# Designing a minibinder against zinc finger protein 474

The surface that this binder covered on zinc finger protein 474, from Strongyloididae, centred on a short strand and a lysine-rich helix. An exposed phenylalanine, isoleucine and histidine offered a patch for packing, with positively charged side chains around it.

Target sequence: MPFDITETGPKVSNRPPPTKTCYICGREFGSKSITIHEPKCLEKWKFENDKKPKKERLALPKKPEIITNAEGKIDVEATNQAAWEQAQANLTPCQYCGRKFKYDRLEVHNKSCTKERPCKKVNK

The starting design, a 67-residue minibinder with three helices: SRADTMEISRDILRYARQEGLSKKVIRRIMRVLRKALKSKTPQKLLEKGFSIVINAIMNGEFAYLNQ

A model of the two together, with the target as the first chain:
Amino acid sequence: MPFDITETGPKVSNRPPPTKTCYICGREFGSKSITIHEPKCLEKWKFENDKKPKKERLALPKKPEIITNAEGKIDVEATNQAAWEQAQANLTPCQYCGRKFKYDRLEVHNKSCTKERPCKKVNK
Amino acid sequence: SRADTMEISRDILRYARQEGLSKKVIRRIMRVLRKALKSKTPQKLLEKGFSIVINAIMNGEFAYLNQ
Repeated sequence: MPFDITETGPKVSNRPPPTKTCYICGREFGSKSITIHEPKCLEKWKFENDKKPKKERLALPKKPEIITNAEGKIDVEATNQAAWEQAQANLTPCQYCGRKFKYDRLEVHNKSCTKERPCKKVNK
Repeated sequence: SRADTMEISRDILRYARQEGLSKKVIRRIMRVLRKALKSKTPQKLLEKGFSIVINAIMNGEFAYLNQ
């Protein structure tokens, strides 16, 4: 039977797979993959933080506590929201244009946004 | 577990595509994943592969493999 192509069609097949949010970078992973990613993400974050002048170094990001429901099961959505909020706090502003970037993407941005040729600032 | 194995495989490919690795490198990754899925220890090999891919991407080590 032909199916109508609309943005608002039946939603049962669109249920997203469960994901977990990295509290450091805000990227989403499966339950197993995040246990592999998070330690390496933290190591990379530390490496980038150590490049900063001592006065500009940031405190280690704190992993939010896992949130459980009344039954003692993990509340994945609440835990993901807490991780996402921490990741937003970890965004690093570009010193030239003031736009905020994930800690590992700032270097890529600075290939085109420099002291001599800064990008347009996002805030007016 | 088998669900974990498929999850790790999907995440490896998702991450590689998001970071802009070439089709050639992605096909190479897919061949390695298929071999790992047929192995006697698929979860262990996939966890190692995920770590290797993530490290290479975060350190920029795949730039020359995009040729």

At the start, the binder's first helix met the target through Asp11, which hydrogen-bonded to target Gly30 and Ser33, and Glu19, which formed salt bridges with target Arg27 and Arg105. From the third helix, binder Phe50 lay across the exposed patch. All structures and binding outcomes here were predicted by computer, and none was measured. Each mutant was made from the best design so far and compared with it, and every change refers to a binder residue.

Mutant 1. The pair p.Asp11His and p.Ile54Lys ranked lower and was dropped. Binder Asp11 had hydrogen-bonded to target Ser33 and the Gly30 backbone, while binder Ile54, in the third helix, only grazed target His37. The mutant could not be placed reliably on the target. A small carboxylate accepts hydrogen bonds well, and a histidine ring may have been a poor substitute, though either change could have been responsible.

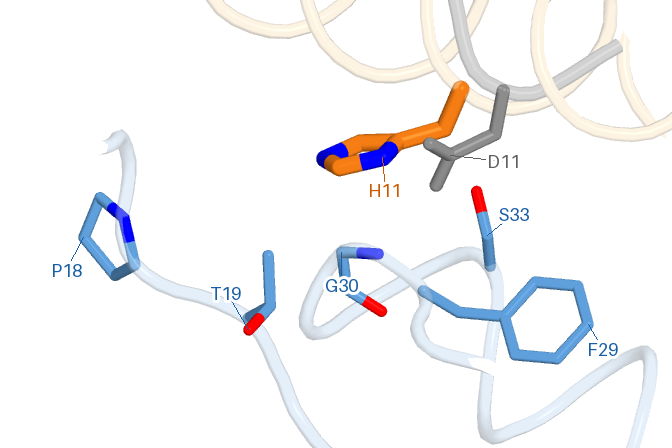
The p.Asp11His change laid onto the earlier pose, with the old side chain gray, the new one orange and target residues, including Phe29, Gly30 and Ser33, blue. Throughout, dashed lines are the polar contacts of just the one model drawn; only those that persist from model to model count as bonds in the text.

Mutant 2. Combining p.Asp11Gly with p.Glu19Phe was predicted to be deleterious. No dependable pose emerged, but both changes removed acids from the first helix. Glycine had no side chain to continue the hydrogen bonds of binder Asp11, and phenylalanine could not form salt bridges with target Arg27 and Arg105.

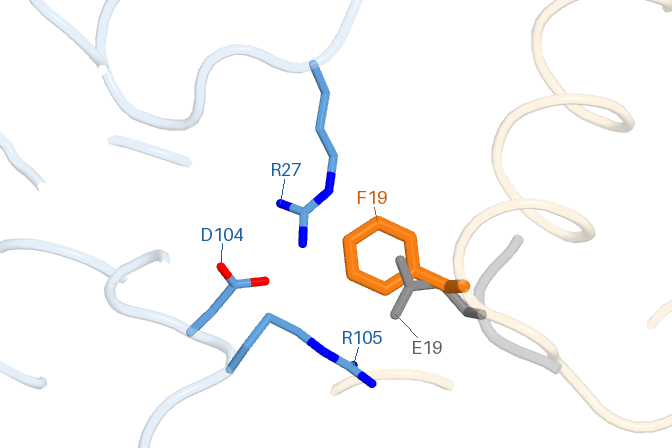
The p.Glu19Phe change laid onto the earlier pose, beside target Arg27, Asp104 and Arg105.

Mutant 3. With p.Glu47Leu and p.Ser51Arg in the third helix, the design ranked lower, leaving the start in place. Binder Glu47 had paired with target Lys32 and touched Ile36, while binder Ser51 rested against target Lys40. The new arrangement was uncertain, but losing an acid and adding a base plausibly suited this lysine-rich surface poorly.

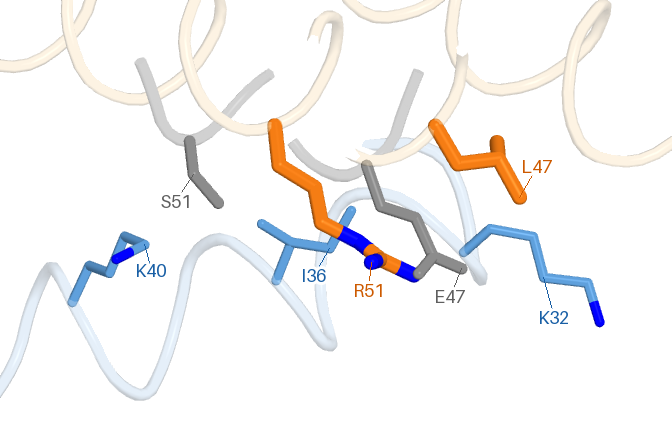
The p.Ser51Arg and p.Glu47Leu changes with target Lys32, Ile36 and Lys40.

Mutant 4. The changes p.Gln43Trp and p.Ile54His ranked far higher, and both were carried forward. Binder Gln43, in the third helix, had hardly reached target Lys32, whereas the tryptophan lay against target Ile36. Binder His54 turned a marginal contact with target His37 into a hydrogen bond and also met target Lys40 and Lys44. The binder shifted, gaining a salt bridge from its Asp4 to target Lys32 while its Glu7 lost hydrogen bonds to the target backbone. Covering an exposed isoleucine with a broad ring may have helped, but neither change was tested alone.

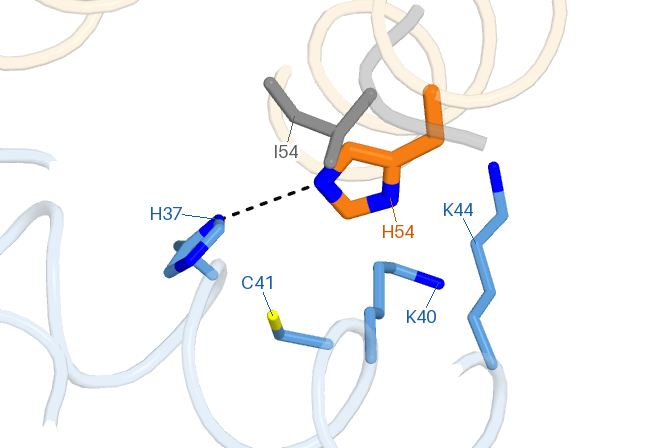
The p.Ile54His change near target His37, Lys40 and Lys44, with the old binder laid onto the new pose.

Mutant 5. Introducing p.His54Ile and p.Ile57Met was predicted to be beneficial, making this the best design so far. The restored binder Ile54 gave up the hydrogen bond to target His37 and sat against target Lys44 and Tyr103. One turn along the helix, binder Met57 kept the isoleucine's contact with target Asp104 and also reached Arg27, probably thanks to its longer, flexible chain. Elsewhere, binder Leu46 met target Ile36, and binder Asn55 hydrogen-bonded to target Lys44. The histidine was evidently dispensable in this setting.

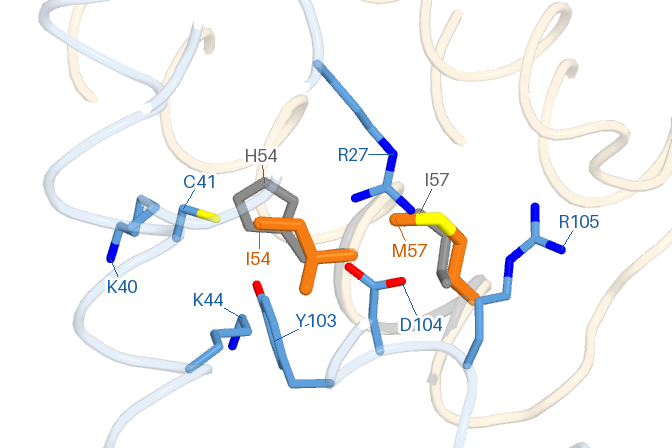
The p.His54Ile and p.Ile57Met changes near target Arg27, Lys44, Tyr103 and Asp104, with the old binder laid onto the new pose.

Mutant 6. A design carrying p.Leu13Gly and p.Arg34Tyr ranked far lower and was discarded. Binder Leu13 and Arg34, in the first and second helices, had only brushed target Ile5, and neither replacement held a contact. The pose moved, breaking the salt bridge between binder Glu7 and target Lys32. Such faint original contacts did not explain so large a drop, although glycine may have destabilized the first helix.

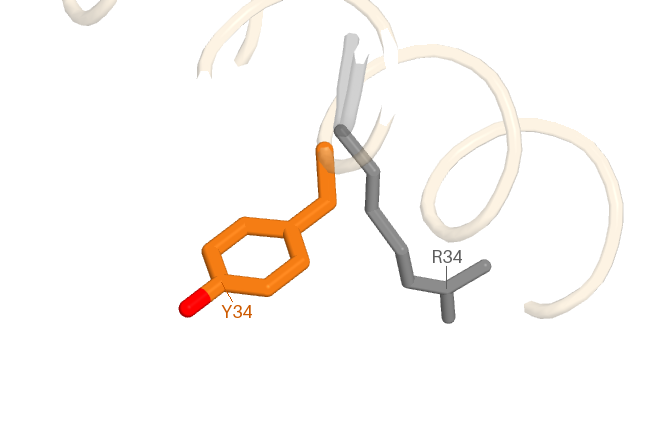
The p.Arg34Tyr change, with the old binder laid onto the new pose and no target residue near enough to draw.

Mutant 7. Together, p.Arg34Met and p.Trp43Glu were predicted to be deleterious and were not kept. Neither new side chain engaged the target consistently. As the binder shifted, target Ile36 lost contact with binder positions 43 and 46. Uncovering that hydrophobic side chain seemed the likelier cause, since binder Arg34 had been peripheral.

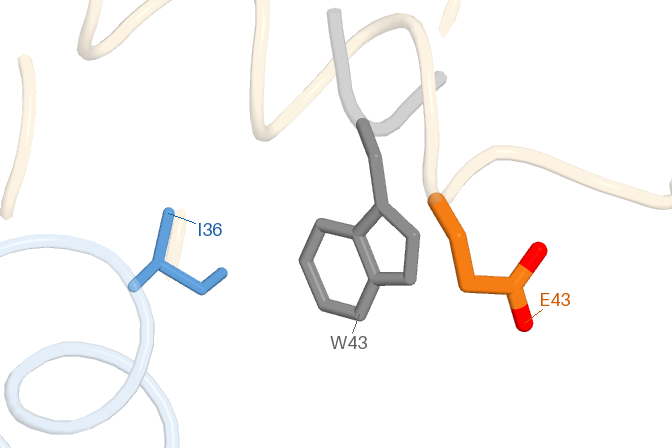
The p.Trp43Glu change beside target Ile36.

Mutant 8. After p.Arg14Met and p.Phe50Tyr, the design ranked far lower and was set aside. Binder Arg14 had hydrogen-bonded to the backbone of target Glu28, and methionine made no lasting contact. Binder Phe50 had covered target Phe29, Ser33, Ile36 and His37; in the shifted pose, tyrosine left the first two and picked up Lys40. Its added hydroxyl may have fitted the patch poorly, but the lost arginine could also have mattered.

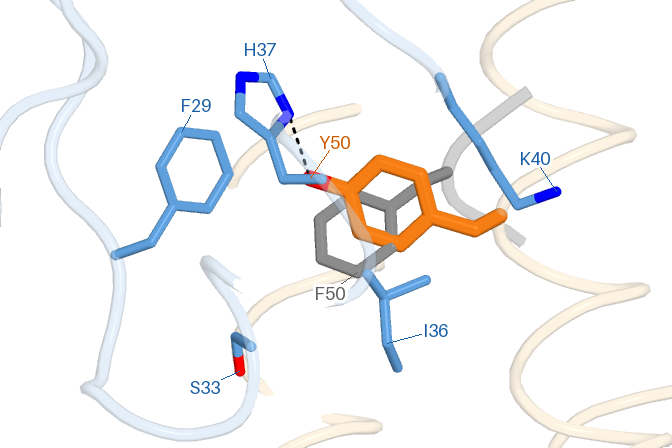
The p.Phe50Tyr change among target Phe29, Ser33, Ile36, His37 and Lys40.

Mutant 9. The prediction for p.Ile8Tyr with p.Leu46Lys was strongly deleterious, and neither was retained. Binder Ile8 and Leu46 had converged on target Ile36 from the first and third helices, with Ile8 also touching target Lys32. The mutant had no trustworthy pose. Tyrosine may have crowded this cluster, and lysine would have brought a charge into it.

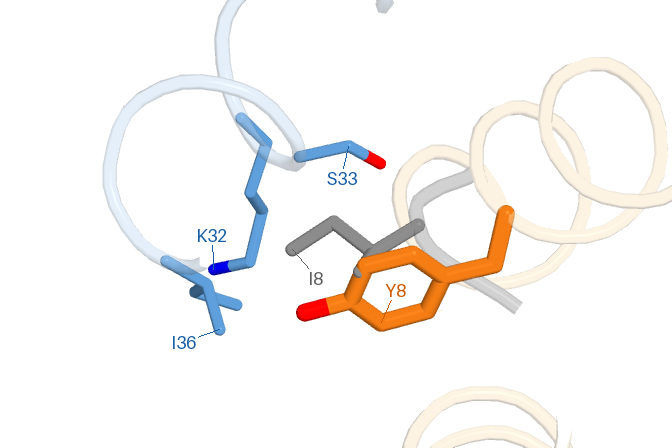
The p.Ile8Tyr change with target Lys32, Ser33 and Ile36.

Mutant 10. Pairing p.Arg34Ile with p.Phe62Tyr was predicted to be neutral, so the best design so far stood. Binder Ile34 made no stable target contact. In the loop after the third helix, binder Tyr62 kept the phenylalanine's packing against target Arg105, added a hydrogen bond to it and reached target Val108. These additions brought no clear gain, perhaps because water competes well for hydrogen bonds at an interface's edge.

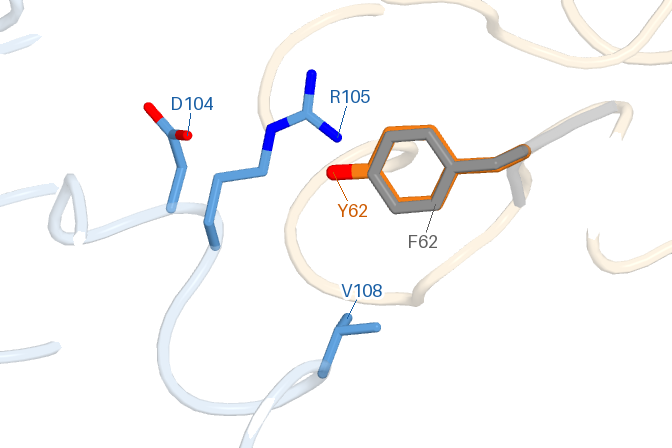
The p.Phe62Tyr change beside target Asp104, Arg105 and Val108.

Mutant 11. With p.Ile29Val and p.Ser51Asp, the design ranked about the same and was not adopted. Binder position 29, in the second helix, had no persistent target contact in either form. Binder Ser51 had only skimmed target Lys40 and Lys44, whereas aspartate formed salt bridges with both. It also sat near target Glu43, whose like charge may have cancelled the benefit.

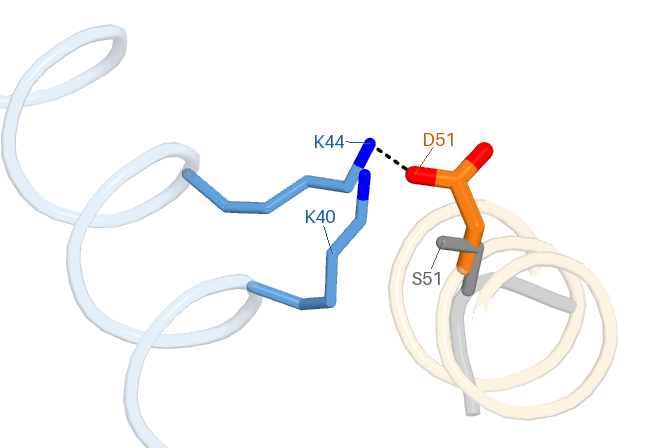
The p.Ser51Asp change with target Lys40 and Lys44.

Mutant 12. The combination of p.Leu46Ala and p.Met57Glu ranked lower and was dropped. Binder Ala46 lost the leucine's contact with target Ile36. Binder Glu57 left the methionine's partners, target Arg27 and Asp104, for a salt bridge with target Lys44. The pose shifted, and binder Ile8 also came away from target Ile36. New charge pairing apparently did not repay the lost packing.

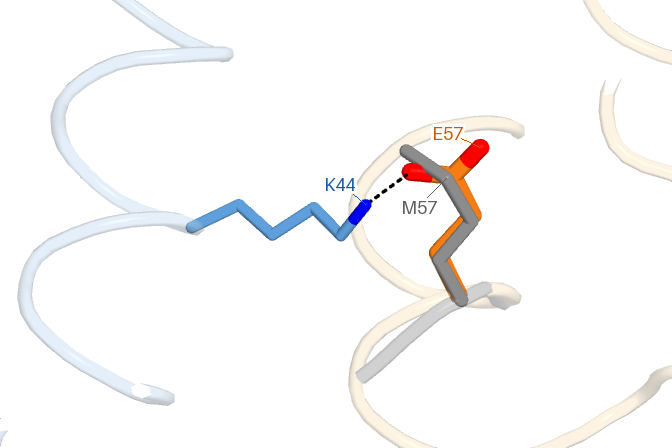
The p.Met57Glu change beside target Lys44, with the old binder laid onto the new pose.

Mutant 13. In the first helix, p.Asp11Tyr and p.Arg14Ala were predicted to be strongly deleterious and went no further. The original side chains had held the target backbone at Gly30 and Glu28, respectively, and binder Asp11 had also bonded to target Ser33. The mutant's placement was unresolved, but removing both sets of hydrogen bonds plausibly left this helix poorly anchored.

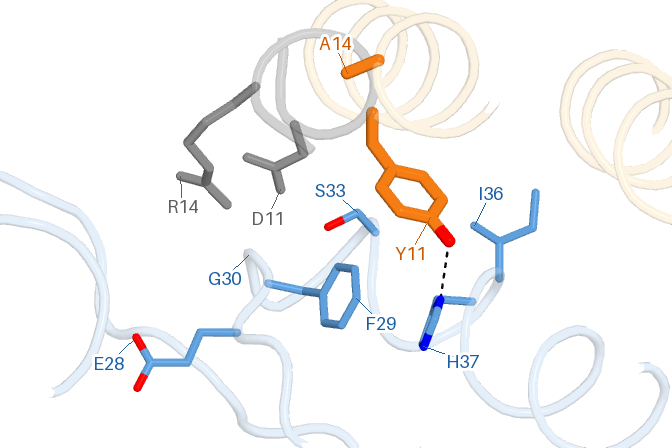
The p.Asp11Tyr and p.Arg14Ala changes near target Glu28, Phe29, Gly30 and Ser33.

Mutant 14. The design with p.Asp11Met and p.Arg34Val ranked far lower and was rejected. It too lacked a reliable pose. Methionine could not reproduce the aspartate's hydrogen bonds to target Gly30 and Ser33. Because a similar branched residue at binder position 34 had been tolerated in mutant 10, losing Asp11 was the more probable cause.

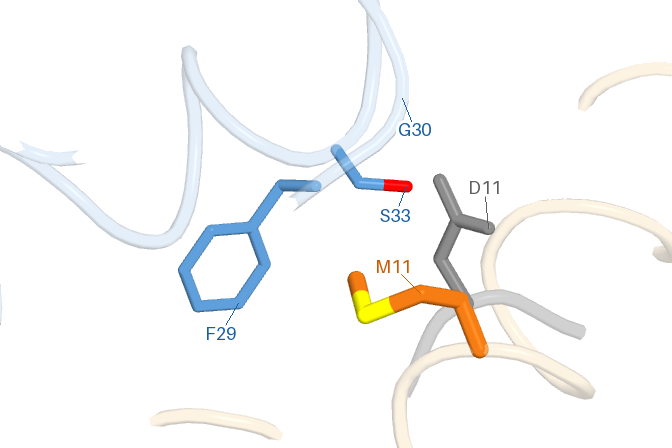
The p.Asp11Met change with target Phe29, Gly30 and Ser33.

Mutant 15. Making p.Trp43Ser alongside p.Met57Asp was predicted to be deleterious, and neither change was kept. The small binder Ser43 lost the tryptophan's contact with target Ile36, and the pose moved. Binder Asp57 traded the methionine's packing for salt bridges with target Lys44 and Arg105, but lay close to target Glu48 and Asp104. Repulsion from those acids and the lost packing may both have contributed.

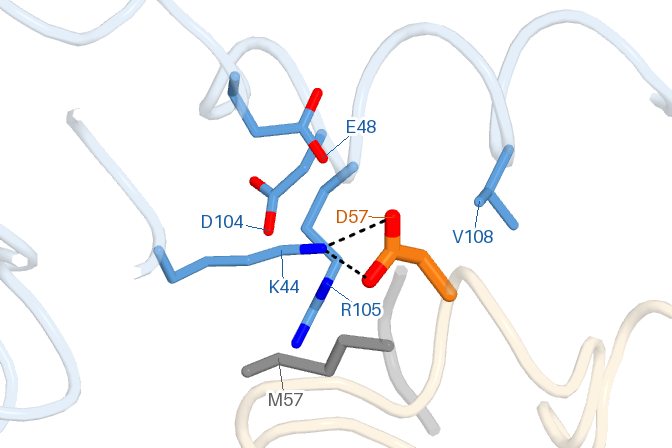
The p.Met57Asp change among target Lys44, Glu48, Asp104 and Arg105, with the old binder laid onto the new pose.

Mutant 16. The pair p.Ile8Ser and p.Lys38Glu ranked far lower and was discarded. Binder Ser8 still touched target Lys32 but no longer reached Ile36, which also lost binder Leu46 as the pose shifted. Binder position 38, in the second helix, had no regular target contact before or after. Thinner hydrophobic packing was the simplest explanation, although an indirect effect of the charge reversal remained possible.

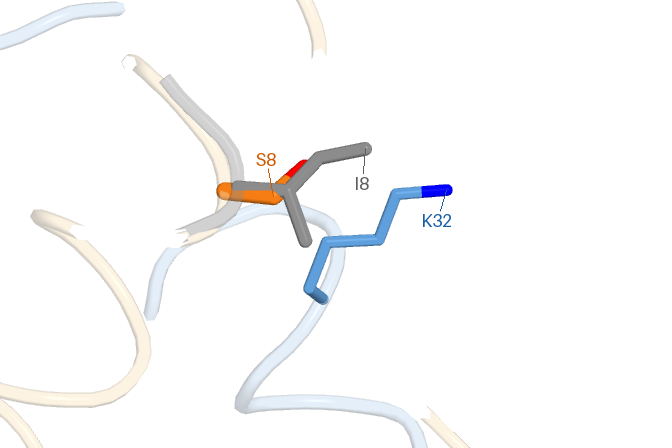
The p.Ile8Ser change beside target Lys32, with the old binder laid onto the new pose.

The best design overall was mutant 5, which ranked far higher than the start and had a confidently predicted interface. Because position 54 had returned to isoleucine, it differed from the start only by p.Gln43Trp and p.Ile57Met.

Final sequence: SRADTMEISRDILRYARQEGLSKKVIRRIMRVLRKALKSKTPWKLLEKGFSIVINAMMNGEFAYLNQ

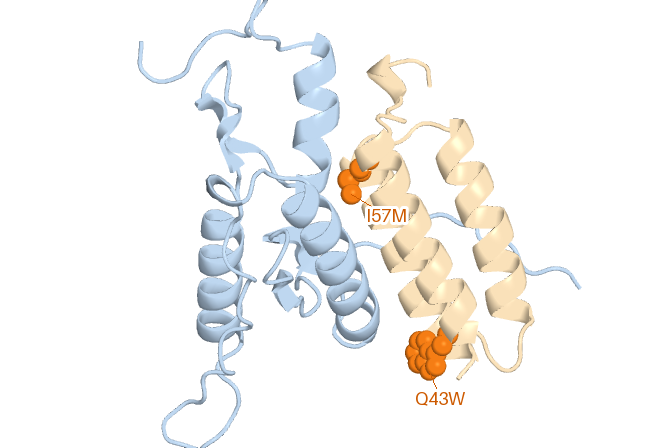
The whole final complex, with the target pale blue, the binder pale orange and the side chains that differ from the start as orange spheres.

Against this target, the predictions favored hydrophobic cover for target Ile36, supplied by binder Ile8, Trp43, Leu46 and Phe50, with the phenylalanine also spanning target Phe29, Ser33 and His37. Beside that cluster, they favored polar anchors on the binder's first helix: Asp11 for target Gly30 and Ser33, Arg14 for the target Glu28 backbone, and Glu19 for target Arg27 and Arg105. Binder Asp4 and Glu7 supplied acids for target Lys32. Further along the third helix, the preferred pair was the uncharged Ile54 and Met57, lying against a target surface of mixed charge.

Since the changes came in pairs, these preferences remained inferences for any single position. The predictions argued against replacing binder Asp11, putting small or charged residues into the hydrophobic cluster, using tyrosine at binder positions 8 or 50, and placing an acid at 57 or a glycine within the first helix. They favored preserving the central packing and its neighbouring hydrogen bonds over adding polar contacts around the rim.